Interviewer: The target is a Toprim domain-containing protein from Bacteroidales, possibly just one domain of it: MSFKGCIAPKAVTTIKRGADRLQIFEGFMDFLSWQTLNPSSTCDAIVLNSLALLPRIKEQIAGYREVESFLDNDDAGHKSFAVLKQMLPQIVDGAVRYREHKDLNEWLVAQSQLKCKQPLLPTTKRGIRR

The starting nanobody, numbered sequentially like the target, is: QVQLQESGGGLVQPGGSLRLSCAASGRTLSRRPASWFRQAPGKEREFVATAMPSGDNTFYADSVQGRFTVSRDNAKNTVYLQMNSLKPEDTAVYYCAILGLNPSGKRQLYWGQGTQVTVSS

Predicted complex (target, then binder):
């Protein structure tokens, strides 16, 4: 209720940390869940909030050495990744990590339940997670 | 269930400072990301800052980076937003939010009622 006071244009959220690597998240919940399970991550981030905003980030994403996206595993997410791939052919499709889940957040919840009793260890290189 | 109570808003001159507090009850903040959002009249609510459970891991929207500092005091179950070098564009209702689980086990944000910050001469 308190979040929906009026209708306004959606905007992309940019989080800059001075990194040369960028992660693109579809929603803020995905971003928070990723950071919870990957506390050592220092990448810059974009939270789209709406897939209709993809054209606005074209120039921004071109400035990064590495870009990885975390879109939903639905028709809209797949079409949007194809658009990103046309903008930046070297973009990494992070959705391969959670092909059996609806989105990144659902997968990360499942991962945290498996690891909640033990300290997390570095298990993969940046950009590759299972 | 969790309840969040923001405080510390008010009227301040450009260039001034305010410190917002968000006290939580019903759940501890120590294992949860805690975030600040804001909503100006006629605009969508936008992300401001988040403090992750590990105390050094913080994130800021580009528009506030270098001016705002988010922190937490787990002993008081409270998260803070220190706002410096305030500008008229920072005028908004500021909301505290924490990441939790709904009854179906899905992650969702739980929101406070908000505190008004007005930056004006």
């Amino acid at each position: 209720m308190s979040f929906k006071g009026c209708i306004a244009p959606k905007a992309v959220t940019t989080i800059k940390r001075g990194a040369d690597r960028l992660q693109i998240f579809e929603g803020f919940m995905d971003f928070l869940s990723w950071q919870t399970l990957n506390p050592s991550s220092t990448c810059d981030a974009i939270v789209l909030n709406s897939l209709a905003l993809l054209p606005r980030i074209k120039e921004q994403i071109a400035g990064y050495r590495e870009v990885e996206s975390f879109l939903d595993n639905d028709d809209a997410g797949h079409k949007s990744f194809a658009v990103l791939k046309q903008m930046l052919p070297q973009i990494v499709d992070g959705a391969v990590r959670y092909r059996e889940h609806k989105d990144l957040n659902e997968w990360l919840v499942a991962q945290s339940q498996l690891k909640c009793k033990q300290p997390l260890l570095p298990t993969t290189k940046r950009g590759i997670r299972r | 269930q969790v309840q969040l109570q923001e405080s510390g808003g008010g009227l301040v001159q450009p260039g001034g400072s305010l410190r917002l507090s968000c006290a939580a009850s019903g759940r501890t903040l120590s294992r949860r990301p805690a975030s600040w959002f804001r909503q100006a009249p006629g605009k969508e609510r936008e992300f401001v800052a988040t403090a992750m459970p590990s105390g050094d891991n913080t994130f800021y929207a580009d528009s506030v980076q270098g001016r705002f500092t988010v922190s937490r005091d787990n002993a008081k179950n409270t998260v803070y937003l220190q706002m410096n070098s305030l500008k008229p564009e920072d005028t908004a209702v500021y909301y505290c939010a924490i990441l939790g689980l709904n009854p179906s086990g899905k992650r969702q944000l739980y929101w406070g009622q908000g505190t008004q910050v007005t930056v004006s001469s």

Designer: Every structure here is computed, and so is every verdict on whether binding rises, falls or holds; none is measured.

Interviewer: The first design makes the replacement F59I in the binder's CDR2. What does the phenylalanine touch, and what happens?

Designer: F59 rests against the target's I15, R17, F31 and Q35. Predicted affinity is about the same, so the starting nanobody remains the incumbent, our best so far. Isoleucine keeps these contacts apart from R17, suggesting that a hydrophobic side chain can serve here without an aromatic ring.

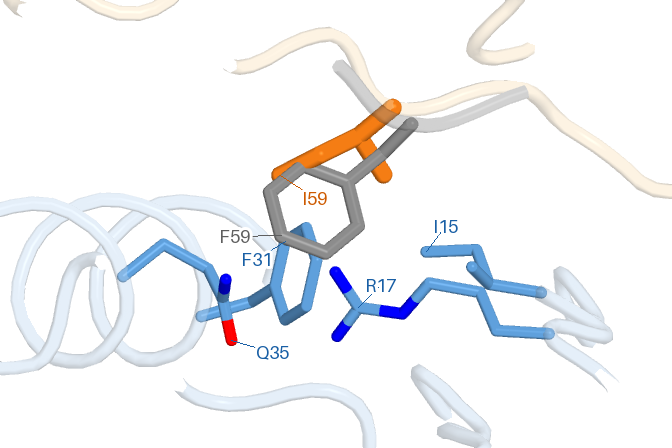
F59I beside target I15, R17, F31 and Q35, with the old side chain gray, the new one orange and target residues blue. Throughout, dashed lines are the polar contacts of just the one model drawn; some don't hold up in repeat predictions, and the text doesn't count them.

Interviewer: What about M52I and S54R in CDR2, with R107K in CDR3?

Designer: M52 lies against target Q35 and T36, S54 grazes P39, and R107 hydrogen-bonds to S33 while leaning on N105. The combination is expected to make little difference and is set aside. I52 holds only Q35, R54 brushes T36, and K107 keeps the S33 bond while touching V109. Similar contacts largely replace the old ones, though individual effects could cancel.

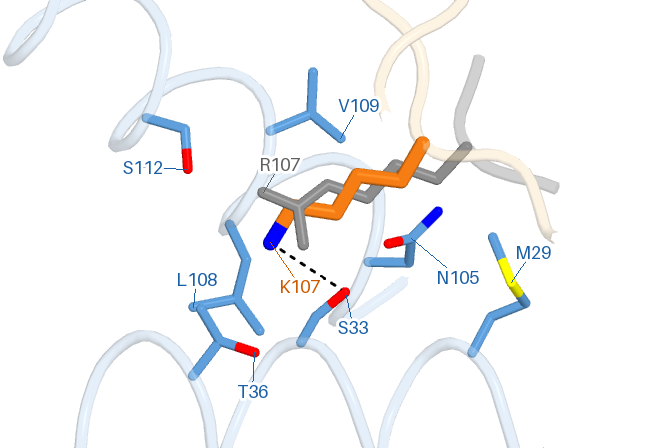
R107K among target residues including S33, N105 and V109.

Interviewer: How does N57R fare, in CDR2?

Designer: N57 hydrogen-bonds to target R17 and the backbone of P39. With arginine, predicted affinity is higher, and this design becomes the incumbent. R57 bonds to the backbones of Q35, P39 and S41, also bonds to the Q35 side chain, and rests on P39. Arginine is long and rich in hydrogen-bond donors, which suits exposed backbone carbonyls. That network apparently outweighs having the positive charge of R17 nearby.

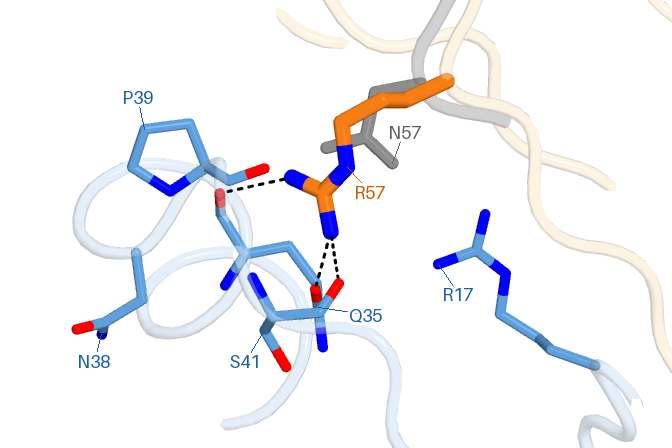
N57R with target R17, Q35, N38, P39 and S41.

Interviewer: And R107T on that background?

Designer: In the incumbent, R107 lies against target V109. The replacement is expected to help, and it is carried forward. The pose shifts, leaving T107 only faintly touching M29, N105, L108, V109 and L121. Such light contacts don't explain the gain. Perhaps removing a long, charged side chain from this largely hydrophobic patch lets the binder settle better.

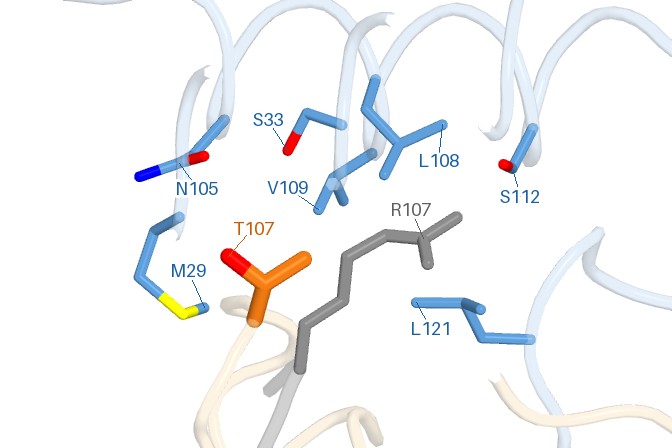
R107T near target M29, N105, L108, V109 and L121.

Interviewer: Next come S35L in CDR1, R57L in CDR2 and L99S in CDR3.

Designer: S35 touches target F28, R57 makes its hydrogen-bond network, and L99 sits against M29, L32 and L121. Predicted affinity is far lower, so the incumbent stands. No reliable binding arrangement emerges, leaving no new contacts to read. Leucine cannot make arginine's side-chain hydrogen bonds, and serine gives up hydrophobic surface, but no single replacement can be blamed.

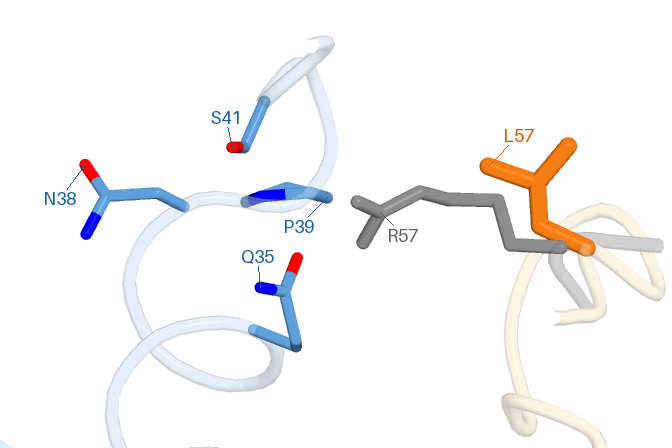
R57L, laid onto the earlier design's pose, with target Q35, N38, P39 and S41.

Interviewer: What of R32I in CDR1, together with L101H and Y110H in CDR3?

Designer: R32 meets target P122, L101 meets L121, and Y110 has no lasting contact. Predicted affinity holds roughly level, and none is kept. The pose moves: I32 only skims P122, H101 skims V109, H110 stays free, and the binder's T107 settles onto M29. The contacts with the target's tail may be dispensable, or that new packing may compensate.

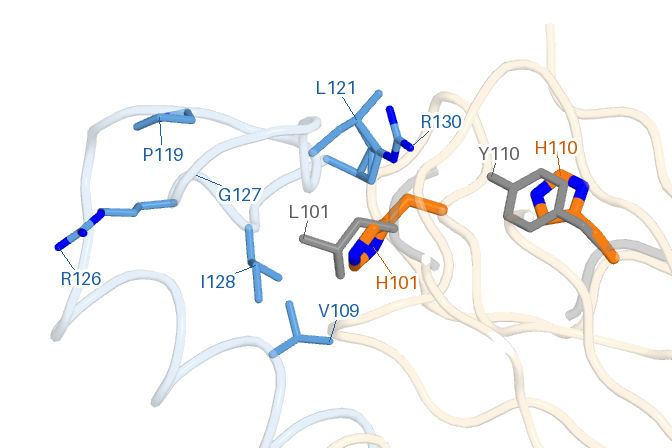
L101H and Y110H with target residues including V109, P119 and L121.

Interviewer: Suppose we combine G55R in CDR2 with T107L and L109M in CDR3.

Designer: G55 has no consistent partner, T107 has only its faint contacts, and L109 rests on target M29. Together they are expected to help, and all three enter the incumbent. In a shifted pose, L107 packs against N105, L108 and V109, while M109 spreads over F28, M29 and L32. R55 stays unengaged. Fuller hydrophobic coverage of these helical surfaces is the likely reason, though this design cannot divide the credit.

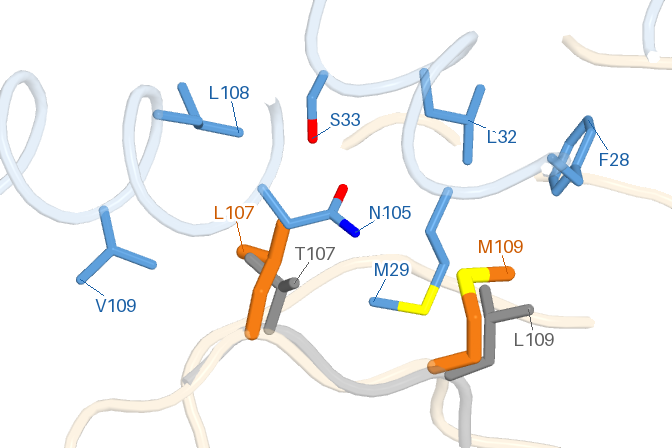
T107L and L109M with target F28, M29, L32, N105, L108 and V109.

Interviewer: What does S54R do by itself?

Designer: By now S54 has no stable contact with the target. Predicted affinity is essentially unchanged, and serine stays. The arginine merely grazes P39, probably too peripheral a touch to matter.

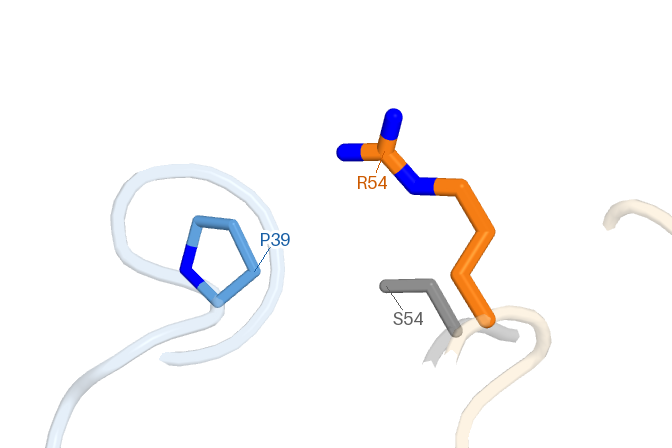
S54R beside target P39.

Interviewer: And F59K?

Designer: F59 still covers target I15, R17, F31 and Q35. Lysine is expected to hurt badly, so it is dropped. There is no trustworthy pose to inspect. Since isoleucine was tolerated earlier, the likely trouble is a positive charge placed against hydrophobic I15 and F31, close to the positive R17.

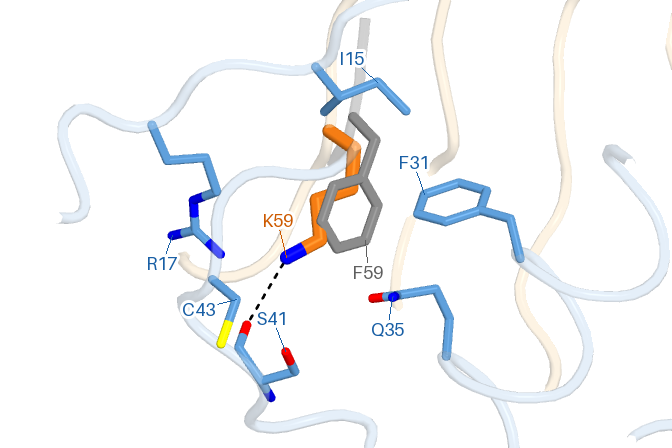
F59K with target residues including I15, R17, F31 and Q35.

Interviewer: How about P33Q in CDR1, with F59W and L99I?

Designer: P33 touches target L32, F59 occupies the same patch as before, and L99 lies on M29 and L32. Predicted affinity falls steeply, and the incumbent is retained. Again the complex cannot be placed with confidence. Tryptophan may be too bulky, losing proline may loosen CDR1, or isoleucine's branching may fit poorly. These possibilities remain unseparated.

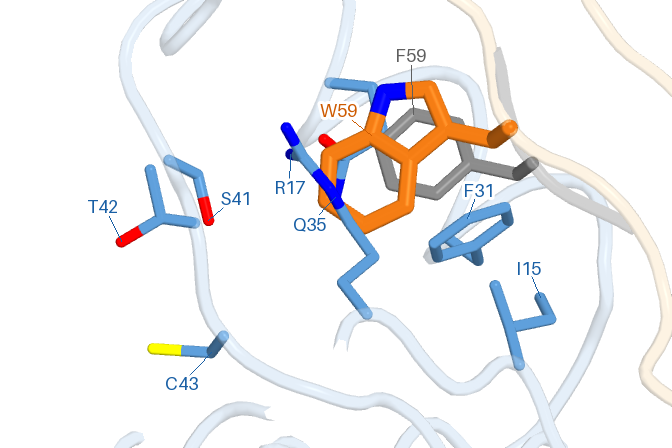
F59W with target residues including I15, R17, F31 and Q35.

Interviewer: Now take S35I, R57S and F59N together.

Designer: S35 contacts target F28, R57 bonds to Q35, P39 and S41, and F59 lies across I15, R17, F31 and Q35. This set is expected to hurt a great deal and is not adopted. I35 reaches L32 as well as F28, but S57 retains only the bond to P39's backbone. N59 touches I15 and hydrogen-bonds to R17, abandoning F31 and Q35.

The pose also shifts, costing the binder T50's packing on L32, T58's backbone bond to R17 and D62's backbone pairing with T14. Plausibly, weakening both CDR2 anchors unseats their neighbours, although S35I could contribute.

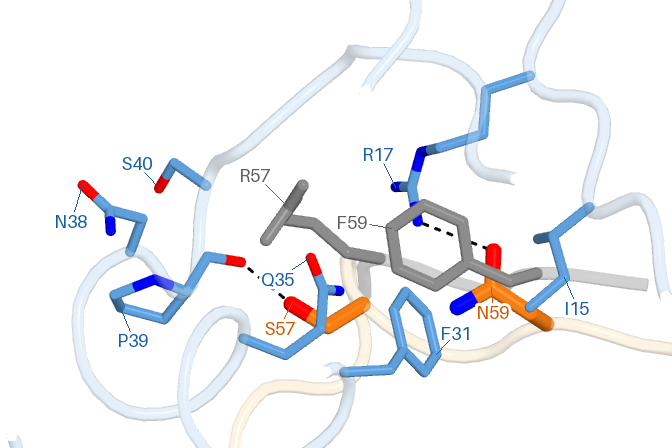
F59N and R57S with target residues including I15, R17, F31, Q35 and P39.

Interviewer: What follows from G100A, in CDR3?

Designer: G100 makes no persistent contact with the target. The replacement is expected to be neutral, and glycine remains. Alanine makes none either, so the loop seems to accommodate a methyl group without gaining from it.

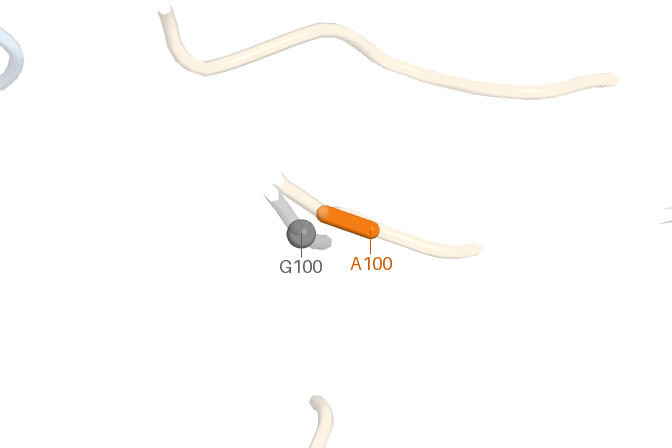
G100A, with no target residue close enough to be drawn.

Interviewer: And D56G, in CDR2?

Designer: D56 also lacks a steady partner. Predicted affinity stays about where it was, as does the incumbent. Glycine likewise leaves the target alone, suggesting that the aspartate's charge contributes little.

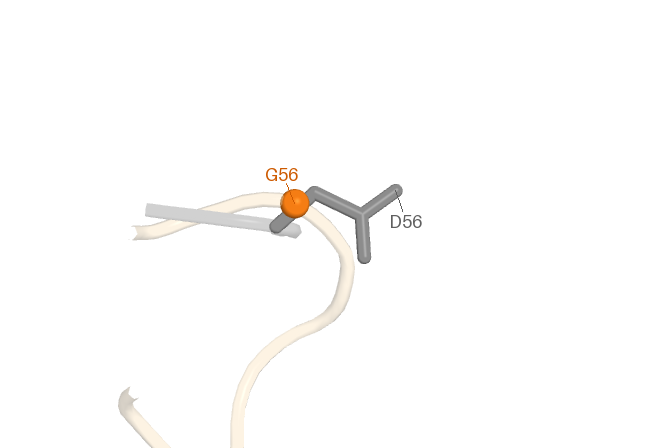
D56G, with no target residue near enough to show.

Interviewer: What happens with M52S?

Designer: M52 leans on target Q35. Predicted affinity is lower with serine, so we keep methionine. S52 hydrogen-bonds to the backbone of P39, and as the pose shifts, the binder's S54 comes against P39 and its R57 against S40. However, R57 loses its bonds to Q35 and P39. Bulk at position 52 probably helps hold that arginine's network in place, which fits isoleucine being tolerated in the earlier combination.

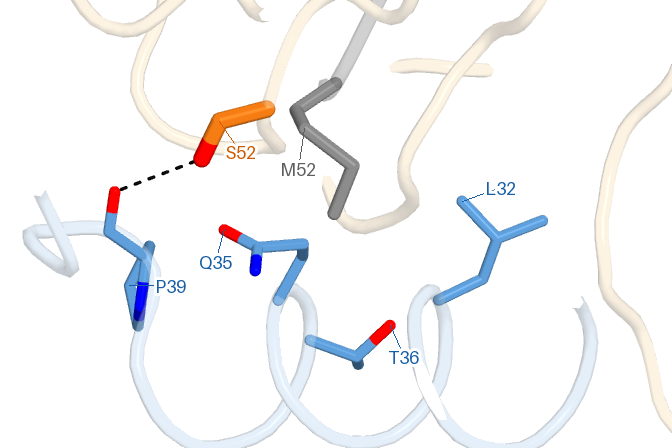
M52S with target L32, Q35, T36 and P39.

Interviewer: What about R55L?

Designer: R55 has no regular contact with the target. Leucine is expected to neither help nor hurt appreciably, and arginine stays. L55 is equally unengaged. This suggests that the earlier gain came mainly from T107L, L109M or both, rather than from the charge at 55.

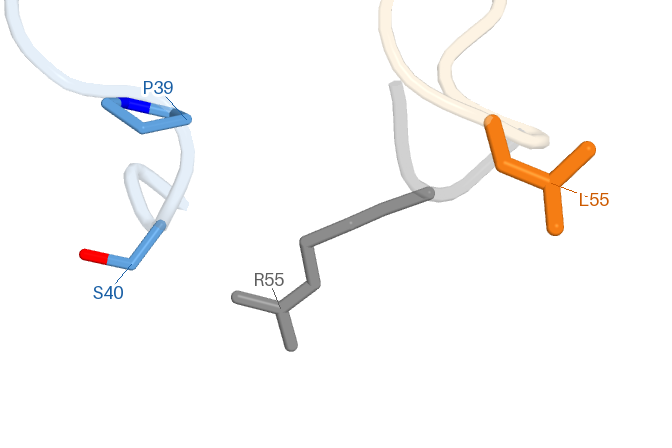
R55L near target P39 and S40.

Interviewer: Which design is best overall?

Designer: The incumbent carrying G55R, N57R, R107L and L109M. Its predicted affinity is far higher than the starting nanobody's, and its interface is modelled with confidence.

Its sequence is: QVQLQESGGGLVQPGGSLRLSCAASGRTLSRRPASWFRQAPGKEREFVATAMPSRDRTFYADSVQGRFTVSRDNAKNTVYLQMNSLKPEDTAVYYCAILGLNPSGKLQMYWGQGTQVTVSS

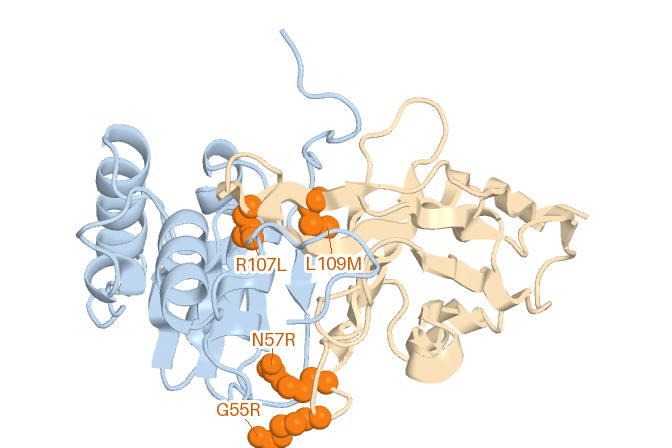
The whole final complex, with the target pale blue, the binder pale orange and side chains differing from the start as orange spheres.

Interviewer: So what does this target want from a binder?

Designer: The predictions favor hydrophobic cover for its helices: L99 and M109 around target M29 and L32, and L107 against N105, L108 and V109. The binder's P33, S35, F37, F47 and T50 complete the packing around F28 and L32. In CDR2 they favor arginine at 57 for backbone hydrogen bonds, a sizeable nonpolar residue at 52, and phenylalanine or isoleucine at 59 against I15 and F31.

The framework contributes too, though it was never varied. E44 lies against target I7, A8 and K10, while D62 pairs with T14's backbone and forms a salt bridge with K16. Positions 54 to 56 and 100 appear tolerant of the replacements tried. The predictions argue against lysine at 59, serine at 52, a return to arginine at 107, and combinations that strip away the hydrogen bonds at 57 along with hydrophobic packing.